A nanobody against a Peptostreptococcaceae histidine kinase

The starting design was a nanobody set against a histidine kinase from Peptostreptococcaceae, possibly a single domain of it. All structures and binding effects here were computed rather than measured, and may be mistaken.

Target: MKTMLHDLDFYILSDSKWIEFIICQIISNSIKYRINKPTIEFYSEEINNKICLYIKDNGIGIPKEDISRVFEKGFAGVNGRIKSTSTGIGLYLCKKLCNKLEVDIDISSEFEKCTTVKLTFIKDI

Starting nanobody: QVQLQESGGGLVQAGGSLRLSCAASGITESVDAVAWYRQTPGKQRERIAIIRSGGRPHYVDSVKGRFTISRDDAKNTMYLQMNSLIPEDTAVYYCNLLIIGRTTFDDFWGRGTQVTVSS

A model of the two together, with the target as the first chain:
């Protein structure tokens, strides 16, 4: 897995167990659904006192019909059924944690090209 | 075993103030967030205030400027100062702790304390 960091504010990652928890779950998914030469890219931007953290892979992507369900407890979708190792719990836990912490989590994907997870939260300074 | 006990609820006239306390025991790990929730009959429990470890307090619009969440880590106690109370603030108030582990996270809840604001 090749990891790339672009315009990342490293203070976002400091002393934050919730970010670490979510990133670990997202990385685990990127590994499960990887292609031959997998990459994962981290970048962030600040807009109006909010941080947008992006985690993008070049994996097999998520079919359009599955996107609205990826956060459901136990949902594996077509990709998860093919891999047979998916429990469908990781993204569900990420969504629950984000809701408790006033963090928005969104996922977008182009099937067979990429998946991007976007975290949006108020800067804690 | 983490246990939470709320106190400070009761009956108060509109415009009055109350301070809720939540005493925690059995904490053996760092607490990652503390929050106050409230629930009126027939409605879902609503988070009204939260503070993440190392972060600033956050409030829903309906209580912003009137309520203040705080914590005293030395006493393992968190507080909700409620000022300028209105009848719409009548609810059962719950304190909540969040502890994040490697593969999951846990919520801990108090039993709740009733706040009643009379007009």
């Amino acid at each position: 897995m090749k990891t790339m960091l672009h315009d990342l504010d490293f203070y976002i990652l400091s002393d934050s167990k919730w970010i670490e928890f979510i990133i670990c779950q997202i990385i685990s998914n990127s590994i499960k659904y990887r292609i031959n030469k997998p990459t994962i890219e981290f970048y962030s931007e600040e807009i109006n006192n909010k941080i947008c953290l992006y985690i993008k892979d070049n994996g097999i992507g998520i079919p359009k019909e599955d996107i609205s369900r990826v956060f459901e407890k136990g949902f594996a979708g077509v990709n998860g059924r093919i891999k047979s190792t998916s429990t469908g719990i990781g993204l569900y836990l990420c969504k629950k944690l984000c809701n408790k912490l006033e963090v928005d989590i969104d996922i977008s994907s182009e099937f067979e090209k990429c998946t991007t997870v976007k975290l949006t939260f108020i800067k804690d300074i | 075993q983490v246990q939470l006990q709320e106190s400070g609820g009761g009956l108060v006239q509109a415009g009055g103030s109350l301070r809720l306390s939540c005493a925690a025991s059995g904490i053996t790990e760092s607490v990652d967030a503390v929050a106050w929730y409230r629930q009126t009959p027939g409605k879902q429990r609503e988070r009204i205030a939260i503070i993440r470890s190392g972060g600033r307090p956050h409030y829903v619009d309906s209580v912003k400027g009137r309520f203040t969440i705080s914590r005293d880590d030395a006493k393992n106690t968190m507080y909700l100062q409620m000022n300028s109370l209105i009848p719409e603030d009548t609810a059962v108030y719950y304190c909540n702790l969040l502890i994040i582990g490697r593969t999951t996270f846990d919520d801990f809840w108090g039993r709740g304390t009733q706040v009643t604001v009379s007009s």

Residues are numbered sequentially along each chain, not by an antibody scheme. The nanobody's CDR3 laid Leu98, Ile100 and Phe105 against a helical surface that included target Trp18, Phe21, Leu93, Leu97 and Leu101. CDR2 reached the target's terminal loop, Ile122 to Asp124. Binder Asp32, Arg47 and Asp107 formed salt bridges with target Lys17, Glu102 and Lys100, respectively. Each round mutated the reference, meaning the best design up to that point.

1. The first round paired L98R with F105N in CDR3. Leu98 had rested on target Leu97 and Leu101, and Phe105 on target Phe21, Leu93, Lys96, Leu97 and Lys100. Predicted affinity was much lower, and no reliable pose emerged. Charged and polar groups probably made poor partners for this leucine-rich surface.

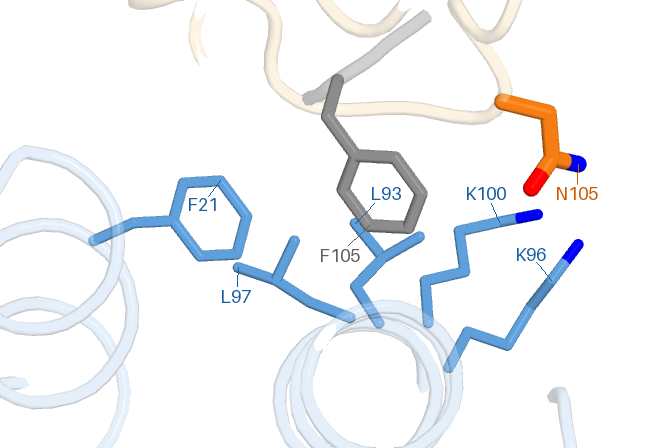
F105N is overlaid on the reference pose beside target Phe21, Leu93 and Leu97, with the old side chain gray, the new one orange and target residues blue. The close-ups each come from a single predicted structure, whose polar contacts are dashed; some don't hold up in repeat predictions, and the text doesn't count them.

2. T103P replaced a CDR3 threonine that only grazed target Phe21 and Leu93, while F105Y added a hydroxyl to the neighboring ring on that surface. The pair was computed to be unfavorable, and its placement was uncertain. Proline may have constrained the loop, or the hydroxyl may have been costly to bury.

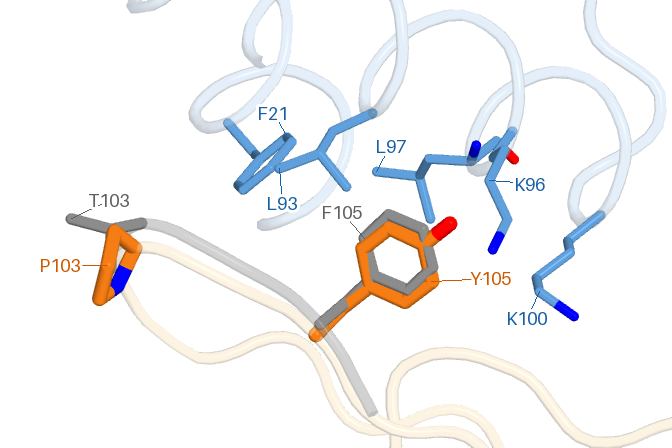
F105Y and T103P appear with target Phe21, Leu93 and Leu97.

3. In CDR1, S30K and A33P altered residues that lightly touched target Lys17 and Leu101, respectively. The calculation strongly disfavored them and settled on no dependable pose. The original contacts explained little, though charge repulsion from target Lys17 or backbone strain from proline was plausible.

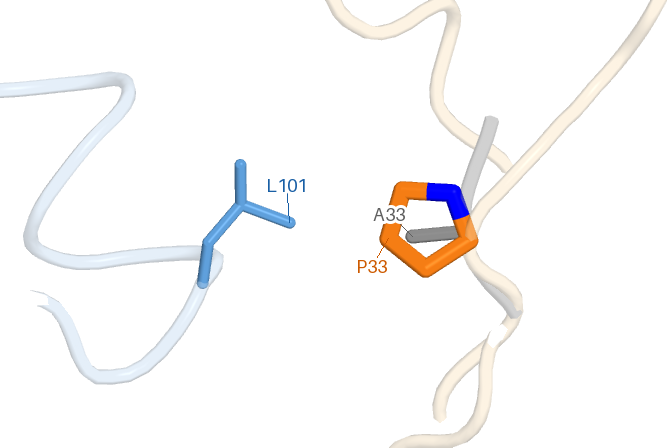
A33P is overlaid on the reference pose near target Leu101.

4. D32T removed the CDR1 charge that paired with target Lys17. I100N replaced a CDR3 side chain nestled among target Lys17, Trp18, Phe21 and Leu97. Together they were predicted to be very harmful, leaving the binding mode unresolved. Giving up both a salt bridge and a hydrophobic contact was the likely cost.

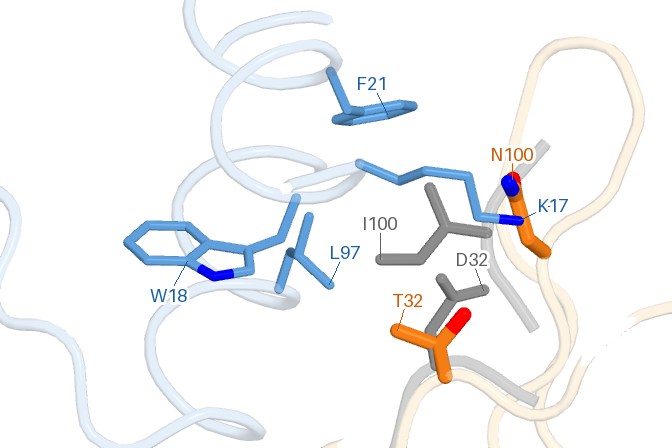
I100N and D32T are overlaid on the reference pose with target Lys17, Trp18, Phe21 and Leu97.

5. R56T shortened a CDR2 residue that hydrogen-bonded to the backbone of target Lys123, and T104I changed a CDR3 residue skimming target Phe21 and Leu93. Predicted affinity was essentially unchanged, so the reference was retained. Thr56 bonded to target Asp124 instead, binder His58 gained a hydrogen bond to target Glu102, and Ile104 stayed peripheral. The polar contacts apparently compensated for one another.

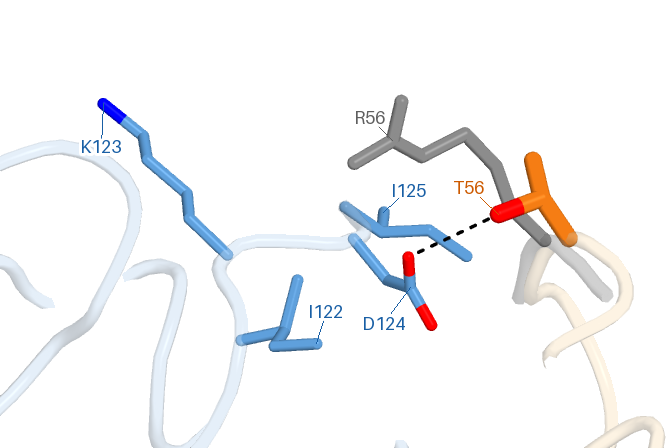
R56T is shown beside target Ile122, Lys123, Asp124 and Ile125.

6. I50S replaced a CDR2 isoleucine lying on target Leu101, and I100F put a ring where isoleucine had met target Lys17, Trp18, Phe21 and Leu97. The combination was computed to be highly unfavorable and could not be placed with confidence. Serine may have left a gap, while phenylalanine may have been too bulky.

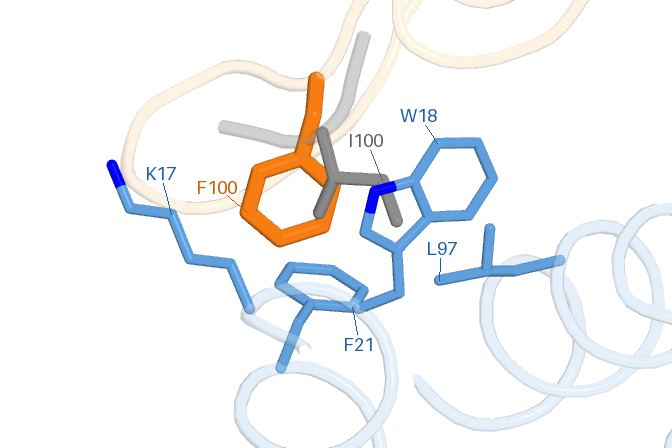
I100F appears among target Lys17, Trp18, Phe21 and Leu97.

7. G55A added a methyl group to a CDR2 residue just touching target Asp124, while T104N changed the threonine at the edge of target Phe21 and Leu93. The calculation favored this variant, which became the reference. Ala55 now packed against target Asp124, and Asn104 remained marginal. The added packing may have helped, but neither mutation was tested alone.

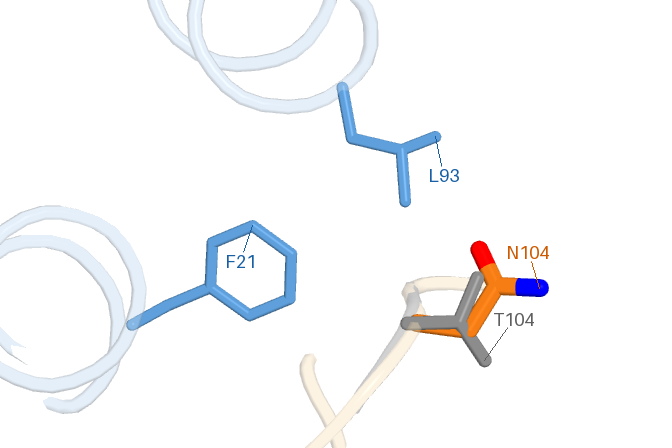
T104N is shown near target Phe21 and Leu93.

8. I50M and H58R both lengthened CDR2 side chains. Ile50 had contacted target Leu101, while His58 had leaned on target Ile122 and hydrogen-bonded to target Asp124. Predicted affinity was higher, and both were carried forward. Met50 covered target Leu101 and Glu102. Arg58 kept the packing, bonded to the backbone of target Leu101 and formed salt bridges with target Glu102 and Asp124. Longer reach and positive charge seemed to suit this acidic edge.

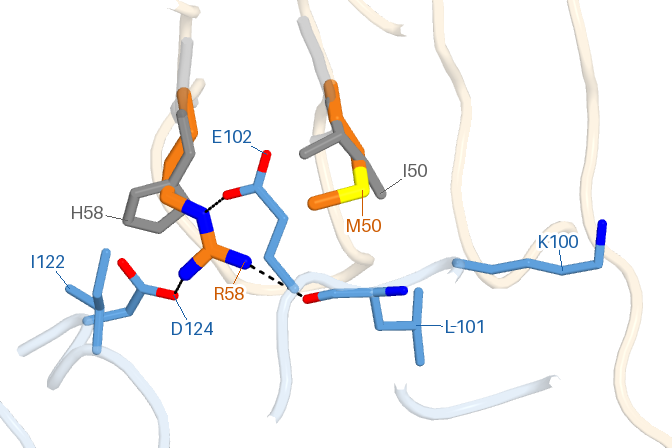
H58R and I50M appear with target Leu101, Glu102, Ile122 and Asp124.

9. R56G removed a side chain that by now only brushed target Asp124 and Ile125. I100V trimmed the residue seated among target Lys17, Trp18, Phe21 and Leu97. The pair was predicted to be helpful and entered the reference. Val100 preserved those contacts, Gly56 bonded through its backbone to target Asp124, and binder Glu29 gained a salt bridge with target Lys17. Target Asp124 lost its salt bridges to binder Arg52 and Arg58 and its packing with binder Ala55. Glycine perhaps let the loop approach closely enough to repay those losses.

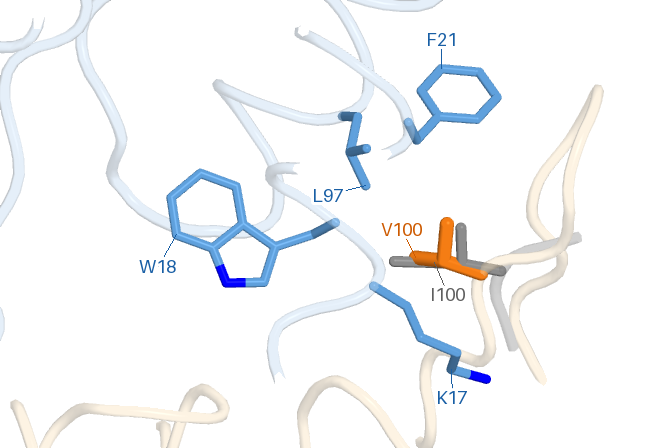
I100V is shown among target Lys17, Trp18, Phe21 and Leu97.

10. L98W and G101N enlarged two CDR3 residues. Leu98 now lay on target Lys100 and Leu101, and Gly101 just reached target Phe21. Predicted affinity was far lower. The nanobody shifted, Trp98 lost target Leu101, and binder Glu29 and Ser30 let go of target Lys17. The added bulk probably did not fit the earlier pose.

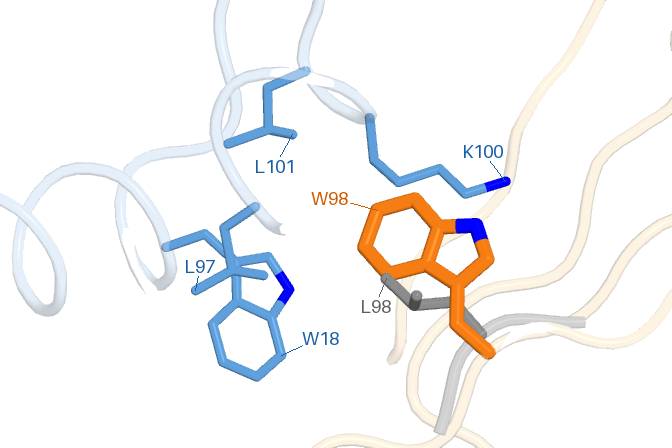
L98W appears with target Trp18, Leu97, Lys100 and Leu101, with the two binders superimposed.

11. M50D put an acid in place of the methionine covering target Leu101 and Glu102, and N104M changed a residue on the fringe of target Phe21 and Leu93. These mutations were strongly disfavored by the calculation. Asp50 found no stable partner, binder Arg52 lost its hydrogen bonds to the target backbone, and Met104 stayed peripheral. A short carboxylate likely suited neither the leucine nor the like-charged glutamate.

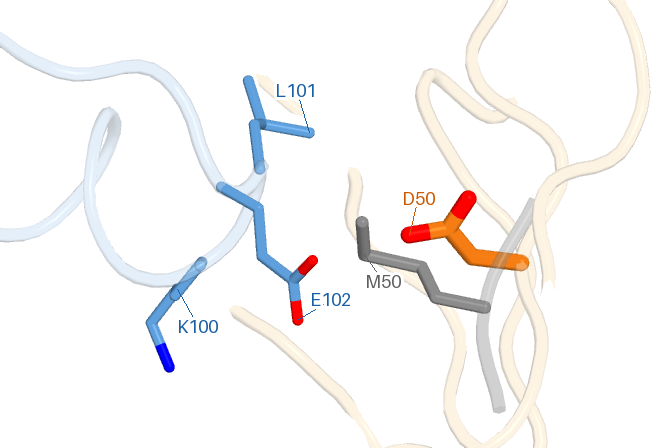
M50D is shown beside target Lys100, Leu101 and Glu102.

12. R52Y and A55I came next, both in CDR2. Arg52 had packed against target Trp18, Leu101 and Val103 and bonded to the backbones of target Leu101 and Ile122, whereas Ala55 only skirted the terminal loop. The result was computed to be very unfavorable. Tyr52 lost target Val103 and Ile122, and binder Gly54 and Gly56 lost their bonds to target Asp124. Either residue may have crowded the turn away from the target.

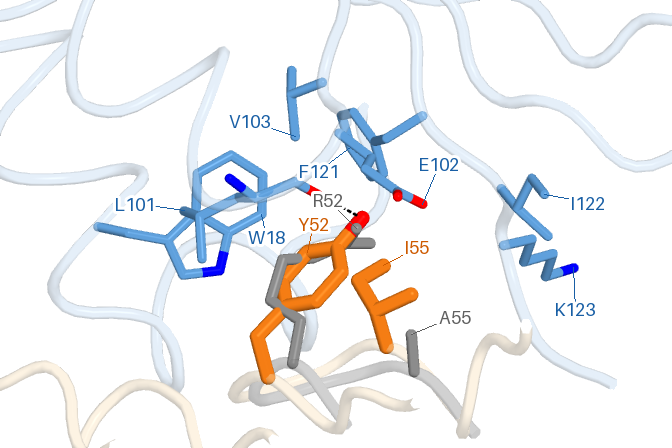
R52Y and A55I appear with target Trp18, Leu101, Val103 and Ile122.

13. S53G removed a CDR2 side chain lightly touching target Asp15, Ser16 and Trp18, and V100G removed the one amid target Lys17, Trp18, Phe21 and Leu97. Predicted affinity was sharply lower, with no trustworthy pose. The glycines presumably left a hydrophobic site empty and loosened the loops.

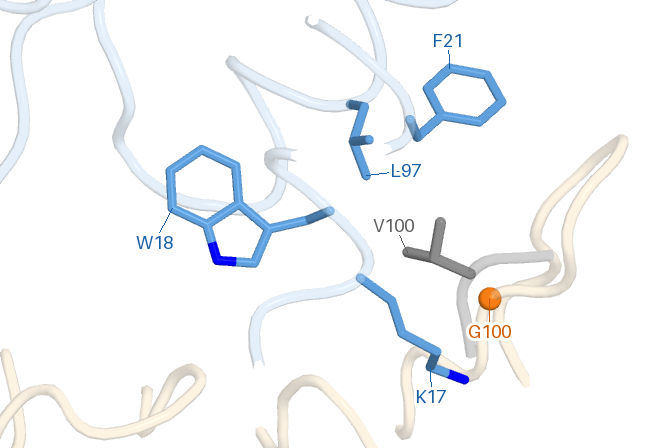
V100G is overlaid on the reference pose among target Lys17, Trp18, Phe21 and Leu97.

14. A55G restored glycine beside the target's terminal loop, and F105I replaced the ring spanning target Leu93, Lys96, Leu97 and Lys100. This was predicted to be severely harmful. Ile105 touched target Phe21 and kept the leucines but missed the lysines. Target Asp124 regained its arginine salt bridges while losing its bonds to binder Gly54 and Gly56. The ring's breadth and those backbone bonds may both have mattered.

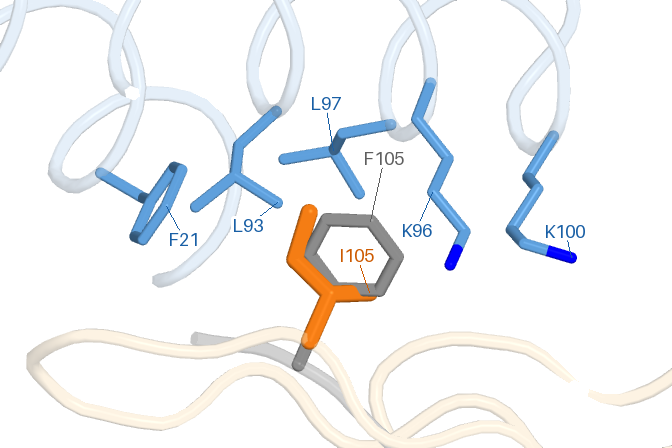
F105I is shown with target Phe21, Leu93, Lys96, Leu97 and Lys100.

15. D32W and V100W introduced two tryptophans. Asp32 had paired with target Lys17 and bonded to the backbone of target Trp18, while Val100 had contacted both, along with target Phe21 and Leu97. The calculation heavily disfavored the variant. The pose moved, Trp32 settled on target Trp18, Leu97, Lys100 and Leu101, and Trp100 retained only target Trp18 and Phe21. The new packing apparently could not replace the polar network lost around target Lys17.

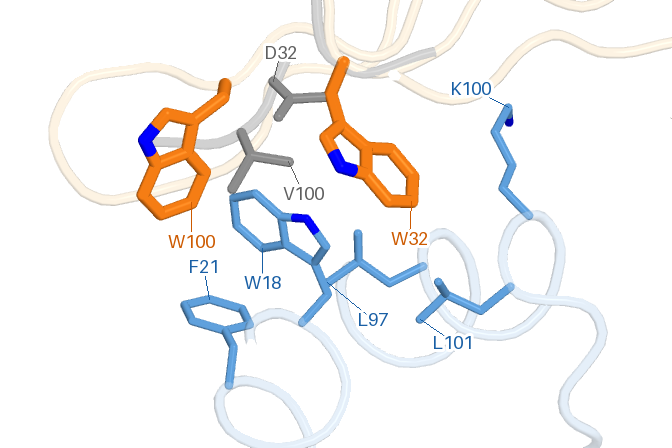
D32W and V100W appear with target Trp18, Phe21, Leu97 and Leu101, with the two binders superimposed.

The best design was the reference from round 9, carrying I50M, G55A, R56G, H58R, I100V and T104N. Its predicted affinity was much higher than that of the starting nanobody, although confidence in the modelled interface was only moderate.

Final nanobody: QVQLQESGGGLVQAGGSLRLSCAASGITESVDAVAWYRQTPGKQRERIAMIRSGAGPRYVDSVKGRFTISRDDAKNTMYLQMNSLIPEDTAVYYCNLLIVGRTNFDDFWGRGTQVTVSS

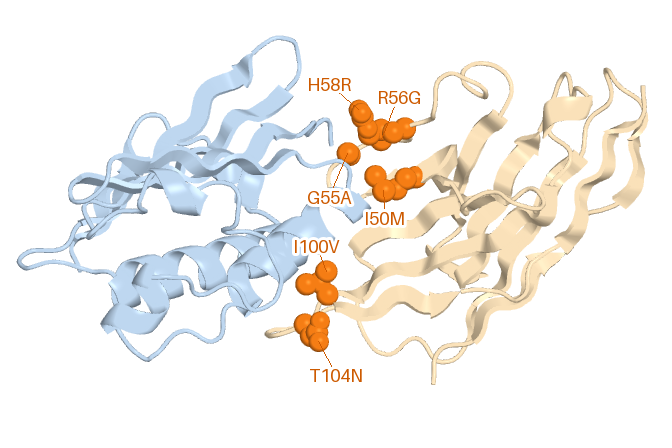
The final complex shows the target in pale blue, the binder in pale orange and the side chains that differ from the start as orange spheres.

Because mutations came in pairs, the preferences at single positions remained inferences. Against the target's hydrophobic helices, the predictions favored a binder with leucine at 98, valine or isoleucine at 100, phenylalanine at 105 and methionine at 50. Around that core they favored complementary charges: binder Glu29 and Asp32 for target Lys17, binder Asp107 for target Lys100, and binder Arg47 and Arg58 for target Glu102. At the target's terminal loop, they favored binder Arg52 and a compact Gly54-Ala55-Gly56 turn making backbone hydrogen bonds. They disfavored variants with polar or charged residues in the core, large rings at 98 or 100, glycine at 100, or proline at 33 or 103.